# Substitutions in a minibinder against a bacterial anticodon-binding domain-containing protein

The target was a bacterial anticodon-binding domain-containing protein.

Target sequence: MEGETRVVLRFKPSLAPIKAAVLPLVKKDGMPDIAHRIYDELRGRFTMFYDDGGSIGRRYRRQDEAGTPFAITVDGQTTQDGTVTVRHRDTLAQDRVDAGALAAYLTERLEG

Starting binder sequence: DEEQIKLLKEALKRAGYSEKEIDELLKKSGSATELMKAVAKSKFKTVKQARFQRMAKFYARNKSKIDKRNAKAFLKNLVKAFQ

Predicted structure:
Amino acid sequence: MEGETRVVLRFKPSLAPIKAAVLPLVKKDGMPDIAHRIYDELRGRFTMFYDDGGSIGRRYRRQDEAGTPFAITVDGQTTQDGTVTVRHRDTLAQDRVDAGALAAYLTERLEG
Amino acid sequence: DEEQIKLLKEALKRAGYSEKEIDELLKKSGSATELMKAVAKSKFKTVKQARFQRMAKFYARNKSKIDKRNAKAFLKNLVKAFQ
Repeated sequence: MEGETRVVLRFKPSLAPIKAAVLPLVKKDGMPDIAHRIYDELRGRFTMFYDDGGSIGRRYRRQDEAGTPFAITVDGQTTQDGTVTVRHRDTLAQDRVDAGALAAYLTERLEG
Repeated sequence: DEEQIKLLKEALKRAGYSEKEIDELLKKSGSATELMKAVAKSKFKTVKQARFQRMAKFYARNKSKIDKRNAKAFLKNLVKAFQ
């Protein structure tokens, strides 16, 4: 019986093949529409990934294994106040950030 | 796409693949996606090649979710990541 070793590719954020992923928490309540809008707005400036497949935890793991430094989650609160969570690959901390501020947020953290 | 294949060849060189190994992979491949699929199925000899193979598997598995503009940027970043 052989389990896979968990791999986190710790690329320097400025060098990561994907800079951030955009994840609708569930495919309901307008969350996918908001997530697609965020993806479309950011993909012109950053190499982005859109992921609506599987549980949120599996999607975080998928990005960790690809070395993606940030995961942006659109959730129920987003539909009410326009804020998203940003998960940090290395610390596992999550910030709540206004969606309109995401480009600046990423720019500051991808410099290096 | 000729530029994407060029970027992939550079990334493979940086990941420690020899020109002979790269040429063998290219025989099976007409596109960047096919090249990455071939890399994903290949044997590796080093930790650096294993890391690159993992990225190749990710790319091949998720190419439909990486649009054309992001695909080129992805490959450029991959070259930088494997300096």

All structures and effects on binding were predicted computationally, not measured.

## 1. Arg51Phe and Arg54Tyr

The binder substitutions Arg51Phe and Arg54Tyr greatly reduced predicted binding relative to the starting design. Both arginines, in helix 4, had rested against target Leu9, with Arg54 also reaching target Val7. The aromatic mutant could not be placed reliably, so its contacts were unknown.

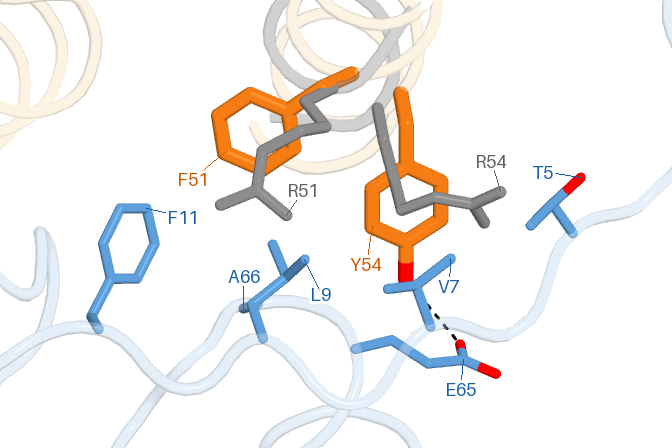
Arg51Phe and Arg54Tyr, with old side chains in gray, new ones in orange and target residues, including Val7 and Leu9, in blue. Dashes in these pictures mark polar contacts in a single prediction; the text counts only contacts that most of the models share.

## 2. Arg54Val and Asn70Val

Arg54Val with Asn70Val was predicted to diminish binding. Binder Asn70, in helix 5, had hydrogen-bonded to target Tyr39 and the backbone of target Met48. A valine side chain cannot form such bonds, although the mutant's position was too uncertain to establish the cause.

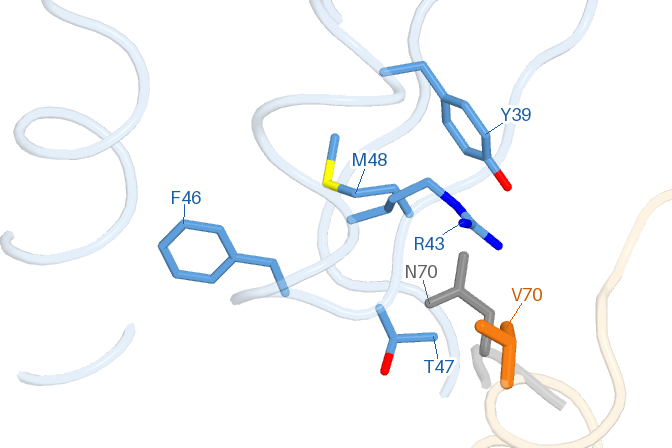
Asn70Val with target Tyr39, Arg43 and Met48.

## 3. Arg54Ala and Asn70Thr

Predicted binding was reduced for the Arg54Ala and Asn70Thr mutant. Binder Thr70 hydrogen-bonded to target Tyr39 and Arg43, whereas Ala54 lost target Val7 and only grazed target Leu9 and Glu65. Weaker packing by the short alanine was a plausible cause, but neither substitution was tested alone.

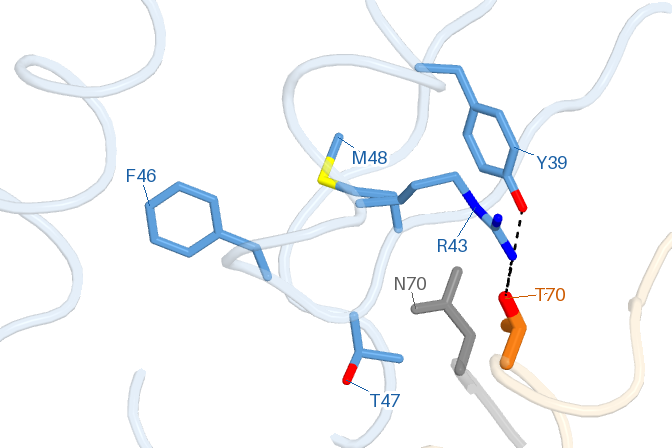
Asn70Thr with target Tyr39, Arg43 and Met48.

## 4. Phe58Pro and Asn70Trp

Together, Phe58Pro and Asn70Trp sharply reduced predicted binding, and no dependable complex emerged. Binder Phe58 had nestled among target Ile18, Phe49, Arg62 and Ala66. Proline removed that aromatic surface and may have distorted helix 4, while tryptophan replaced a small hydrogen-bonding residue with a bulky one.

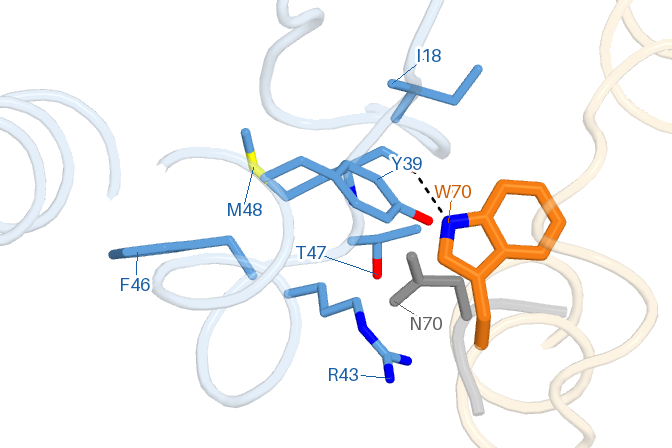
Asn70Trp with target Ile18, Tyr39, Arg43 and Met48.

## 5. Ala81Trp

The single substitution Ala81Trp was predicted to diminish binding. Binder Ala81, at the end of helix 5, had sat against target Phe11. The mutant's placement was uncertain, but a site suited to a methyl group may have lacked room for an indole ring.

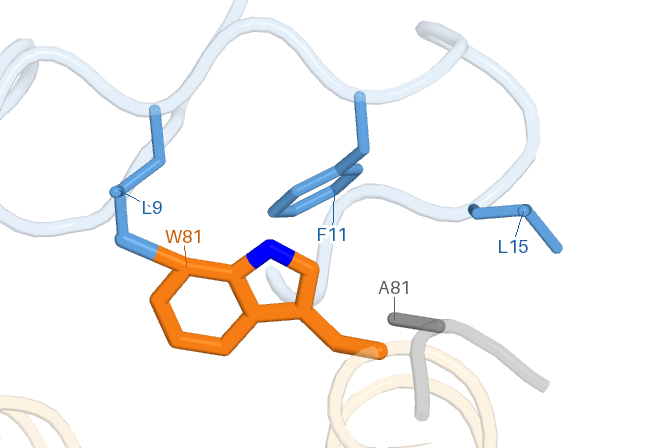
Ala81Trp with target Leu9, Phe11 and Leu15.

## 6. Arg69His and Leu78Glu

Combining Arg69His with Leu78Glu strongly reduced predicted binding. Binder Arg69 had only brushed target Arg43 and Gly44, as had binder Leu78 with target Pro17. These marginal contacts did not explain so large a loss, and the mutant gave no trustworthy bound structure.

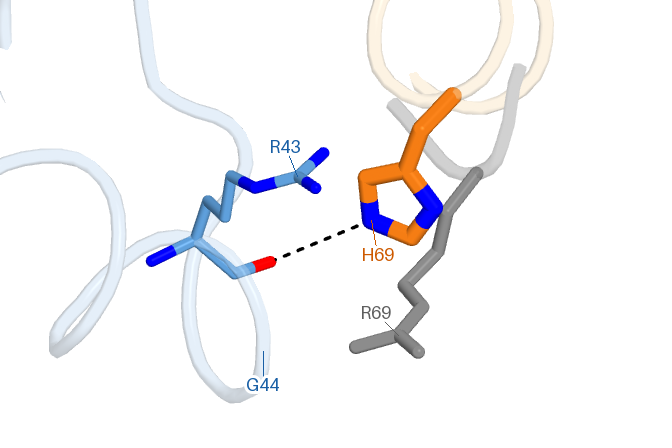
Arg69His with target Arg43 and Gly44.

## 7. Ile66Phe

Ile66Phe greatly improved predicted binding, and this mutant replaced the starting design as the current lead. From the loop between helices 4 and 5, both isoleucine and phenylalanine lay against target Phe49, but the aromatic ring probably complemented it better. Binder Asn70 also gained a hydrogen bond to target Arg43, and binder Leu78 settled onto target Pro17, suggesting a closer fit of helix 5.

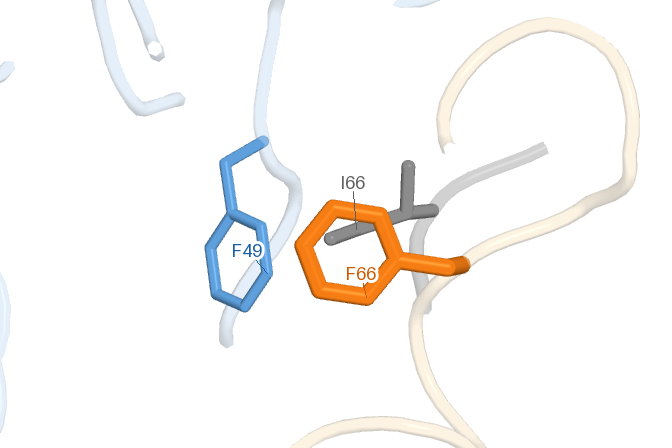
Ile66Phe with target Phe49.

## 8. Arg69Glu and Asn77Tyr

Relative to the current lead, Arg69Glu with Asn77Tyr reduced predicted binding. Binder Glu69 removed a positive charge beside target Arg43 but found no stable partner. Binder Asn77 had hydrogen-bonded to target Thr47 and the Pro17 backbone, whereas Tyr77 simply lay against target Leu15, Pro17 and Lys19. The added packing may not have compensated for those bonds.

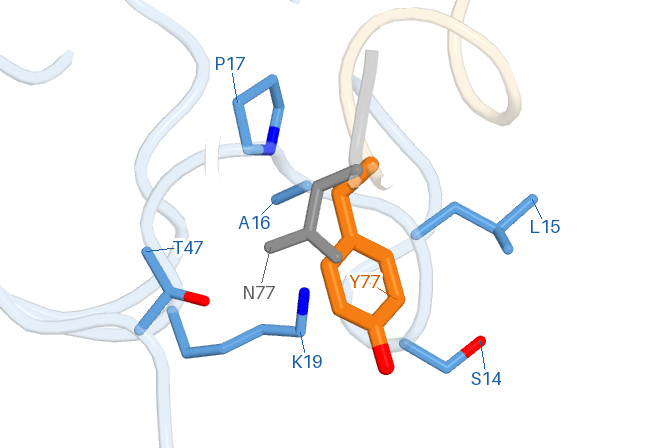
Asn77Tyr with target Leu15, Pro17, Lys19 and Thr47.

## 9. Phe58Tyr and Ala81Phe

Predicted binding was greatly reduced by Phe58Tyr and Ala81Phe, and the mutant had no reliable binding orientation. Tyrosine added a hydroxyl to the ring that had contacted target Ile18, Phe49, Arg62 and Ala66, while phenylalanine added bulk where alanine had met target Phe11. Either could have disturbed the fit.

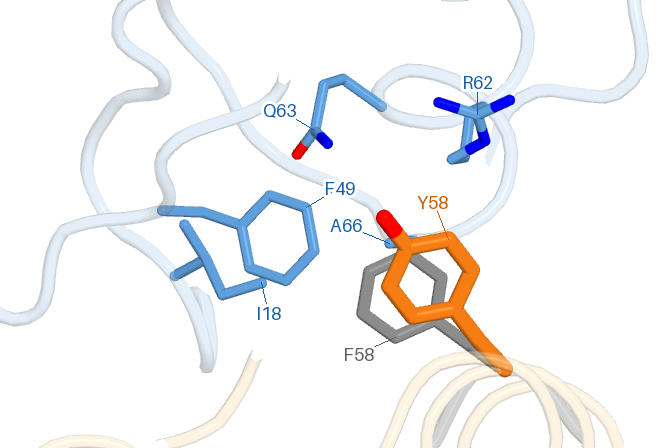
Phe58Tyr, superimposed on the earlier design's pose, with target Ile18, Phe49, Arg62 and Ala66.

## 10. Arg69Glu and Ala81Glu

Arg69Glu paired with Ala81Glu was predicted to diminish binding severely. Unlike the arginine, binder Glu69 did not engage target Arg43. Binder Glu81 still touched target Phe11, but the neighboring binder Phe82 no longer did, suggesting that a larger, charged residue fitted this nonpolar patch poorly.

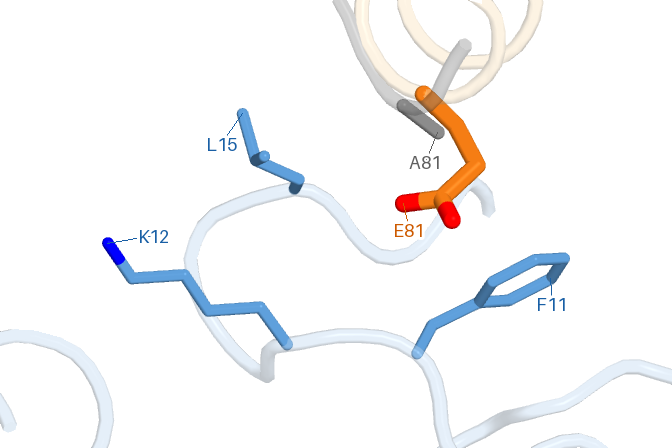
Ala81Glu with target Phe11, Lys12 and Leu15.

## 11. Arg54Lys and Asn70Val

The mutant carrying Arg54Lys and Asn70Val showed greatly reduced predicted binding. Binder Lys54 preserved the positive charge and the contact with target Leu9. Binder Val70 lost the hydrogen bonds to target Tyr39 and Arg43 and merely skimmed target Tyr39, Thr47 and Met48. Losing polar bonds without gaining firm packing may have contributed.

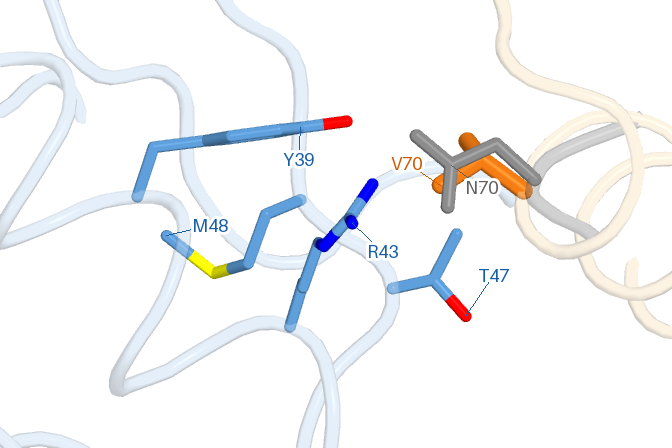
Asn70Val with target Tyr39, Arg43, Thr47 and Met48.

## 12. Asp67Gln and Asn70Met

Asp67Gln and Asn70Met left predicted binding essentially unchanged and were not retained. Binder loop residue 67 exchanged a salt bridge with target Arg43 for contact with target Tyr39, including a hydrogen bond from its own backbone. Binder Met70 traded hydrogen bonds for packing against target Arg43, Thr47 and Met48, and binder Arg69 no longer held its charge near target Arg43. Gains and losses apparently balanced.

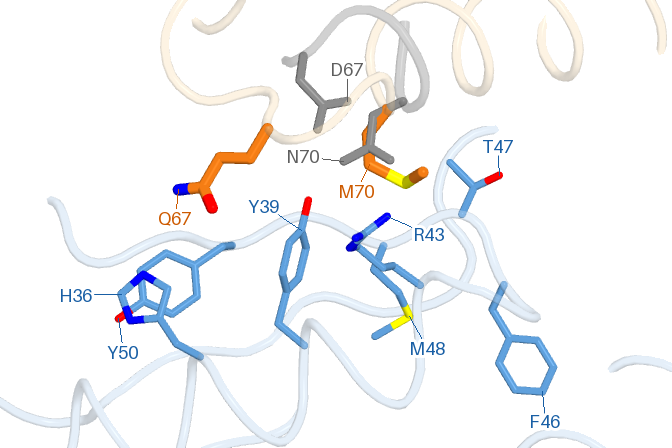
Asp67Gln and Asn70Met with target Tyr39, Arg43, Thr47 and Met48.

## 13. Met55Leu and Arg69Gln

Met55Leu with Arg69Gln was predicted to boost binding, and both entered the current lead. Binder Leu55 kept methionine's contacts with target Leu9, Phe11, Pro17 and Ala66. Binder Gln69 hydrogen-bonded to target Arg43, where arginine had presented a like charge, although binder Asn70 lost its own bond to that residue. Relief of repulsion plausibly helped, but leucine's contribution could not be separated.

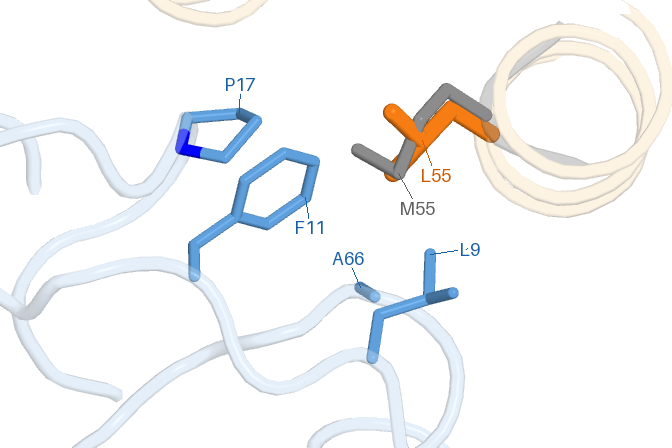
Met55Leu with target Leu9, Phe11, Pro17 and Ala66.

## 14. Gln69Glu

With Gln69Glu, predicted binding stayed about the same, and glutamine was kept. The hydrogen bond to target Arg43 became a salt bridge, and binder Asn70 gained a bond to the backbone of target Met48. The cost of stripping water from a carboxylate may have offset the attraction.

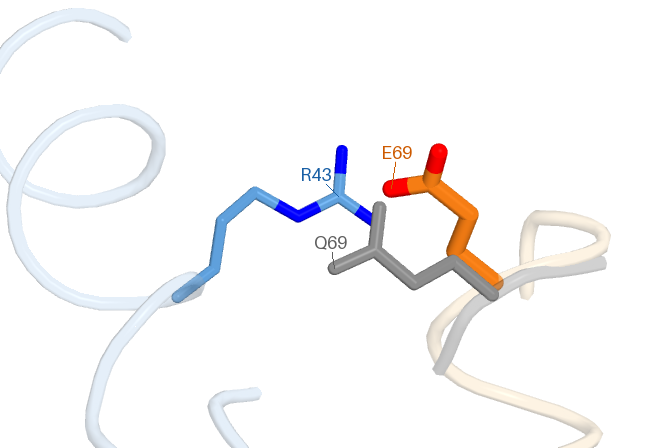
Gln69Glu with target Arg43.

## 15. Lys65Trp and Asn70Tyr

Lys65Trp and Asn70Tyr sharply reduced predicted binding. Binder Trp65 kept contact with target Phe49 but lost target Asp51. Binder Tyr70 packed against target Arg43, Thr47 and Met48, hydrogen-bonding to the target's Phe46 and Met48 backbones instead of Tyr39. Meanwhile, binder Phe58, Phe66 and Gln69 lost interactions with target Arg62, Phe49 and Arg43, respectively, suggesting that the large rings displaced their neighbors.

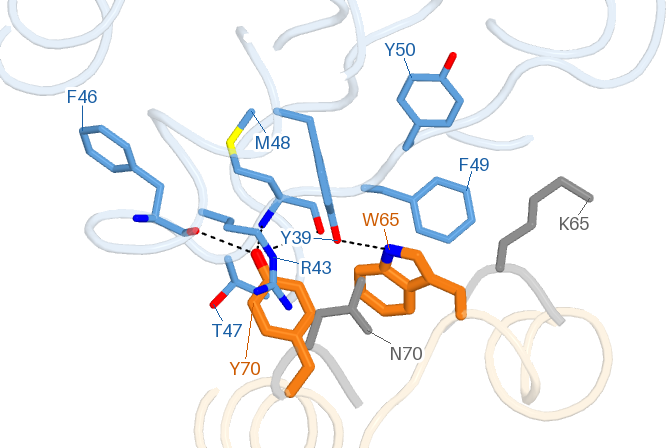
Lys65Trp and Asn70Tyr with target Tyr39, Arg43, Phe46, Met48 and Phe49.

## 16. Thr33Asp and Asn70Thr

Predicted binding was improved by Thr33Asp with Asn70Thr, making this mutant the current lead. Binder Thr70 kept the hydrogen bond to target Tyr39 and also bonded to target Arg43. Binder Asn62 gained packing and a hydrogen bond with target Arg62, and binder Gln69 bonded to the target's Arg43 backbone. Threonine's compact hydroxyl-bearing side chain may have suited this polar site. Binder residue 33, in helix 3, had no persistent target contact before or after, although an indirect effect remained possible.

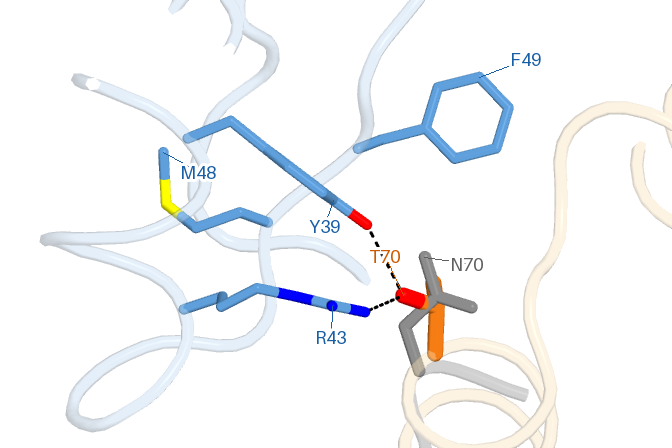
Asn70Thr with target Tyr39, Arg43, Met48 and Phe49.

## 17. Lys6Asn and Arg54Thr

Lys6Asn and Arg54Thr had little effect on predicted binding and were not carried forward. Neither residue at binder position 6, in helix 1, engaged the target. Binder Thr54 exchanged contact with target Val7 for Glu65 while keeping target Leu9, which may have been sufficient.

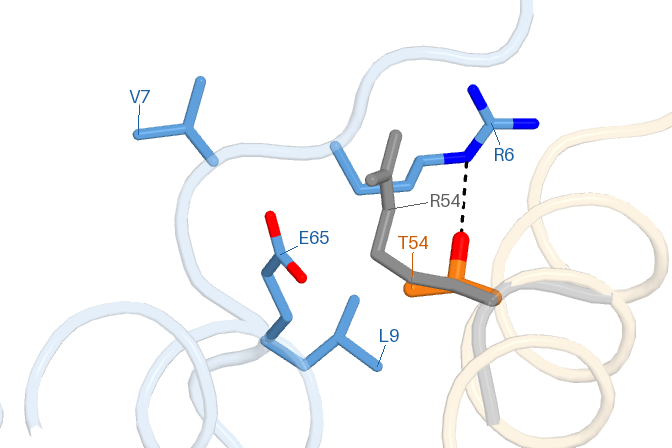
Arg54Thr with target Val7, Leu9 and Glu65.

## 18. Ala81Ile

Ala81Ile alone was predicted to diminish binding greatly. Like alanine, isoleucine touched target Phe11 and Pro17, but binder Arg51 lost target Leu9 and binder Phe82 lost target Phe11. The branched side chain probably acted as a wedge between the surfaces.

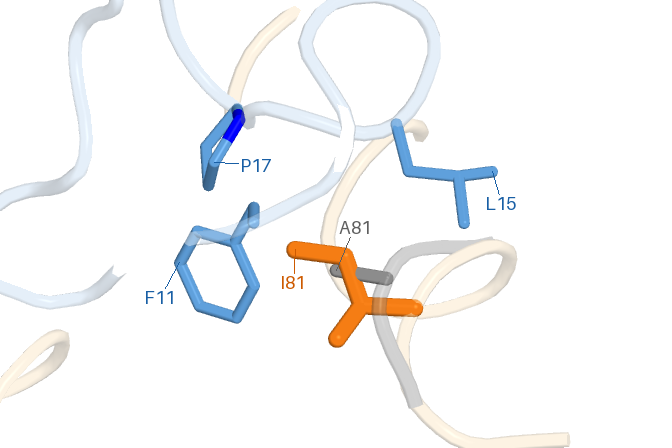
Ala81Ile with target Phe11, Leu15 and Pro17.

## 19. Asn77Tyr and Ala81Tyr

Asn77Tyr with Ala81Tyr strongly reduced predicted binding. Binder Tyr77 lay along target Leu15, Ala16 and Pro17, hydrogen-bonding to the Leu15 backbone instead of target Pro17 and Thr47. Binder Tyr81 kept target Phe11 but lost Pro17. Binder Asp67 and Thr70 gained bonds to target Tyr39 and the Met48 backbone, yet binder Arg51, Thr70 and Ala73 lost interactions with target Leu9, Arg43 and Thr47, respectively. The added bulk may have shifted helix 5.

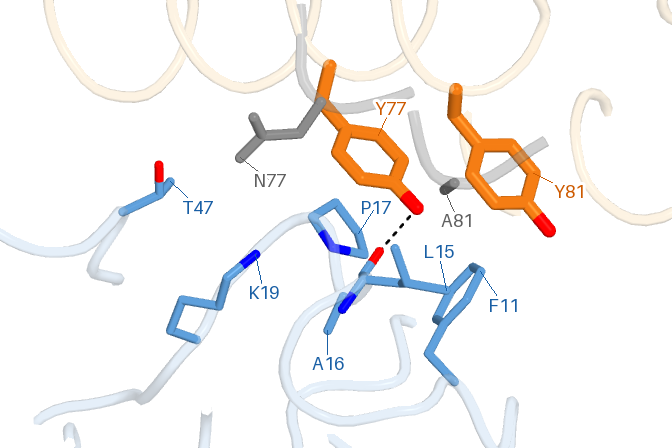
Asn77Tyr and Ala81Tyr with target Phe11, Leu15, Pro17 and Thr47.

## Final design and target preferences

The best design carried Thr33Asp, Met55Leu, Ile66Phe, Arg69Gln and Asn70Thr, and its predicted binding was greatly improved over the start.

Final binder sequence: DEEQIKLLKEALKRAGYSEKEIDELLKKSGSADELMKAVAKSKFKTVKQARFQRLAKFYARNKSKFDKQTAKAFLKNLVKAFQ

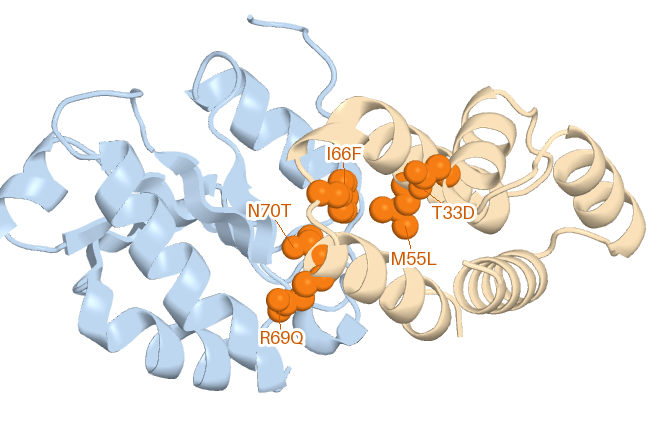
The final complex, with the target in pale blue, the binder in pale orange and the substituted side chains as orange spheres.

The predictions favored a nonpolar center, with binder Leu55 against target Leu9, Phe11, Pro17 and Ala66, binder Phe58 against target Ile18 and Phe49, and binder Phe66 against target Phe49. Ile66Phe was the only substitution to improve predicted binding on its own. Binder Phe74, Leu78 and Phe82 extended this surface over target Pro17, Ile18 and Phe11, while binder positions 51 and 54 covered target Leu9.

Around target Tyr39 and Arg43, the predictions favored polar partners: glutamine or glutamate at binder position 69 and threonine at 70, although methionine at 70 was tolerated alongside Asp67Gln. They also favored keeping binder Asn77, which hydrogen-bonded to target Thr47 and the Pro17 backbone.

The clearest change to avoid was enlarging binder Ala81, since every such mutant had reduced predicted binding, including the single substitutions. Valine or aromatic residues at binder position 70, tyrosine at 77 and replacements of Phe58 were also disfavored, though tested only in pairs. Overall, the predictions favored side chains that improved the local fit while leaving most neighboring contacts in place.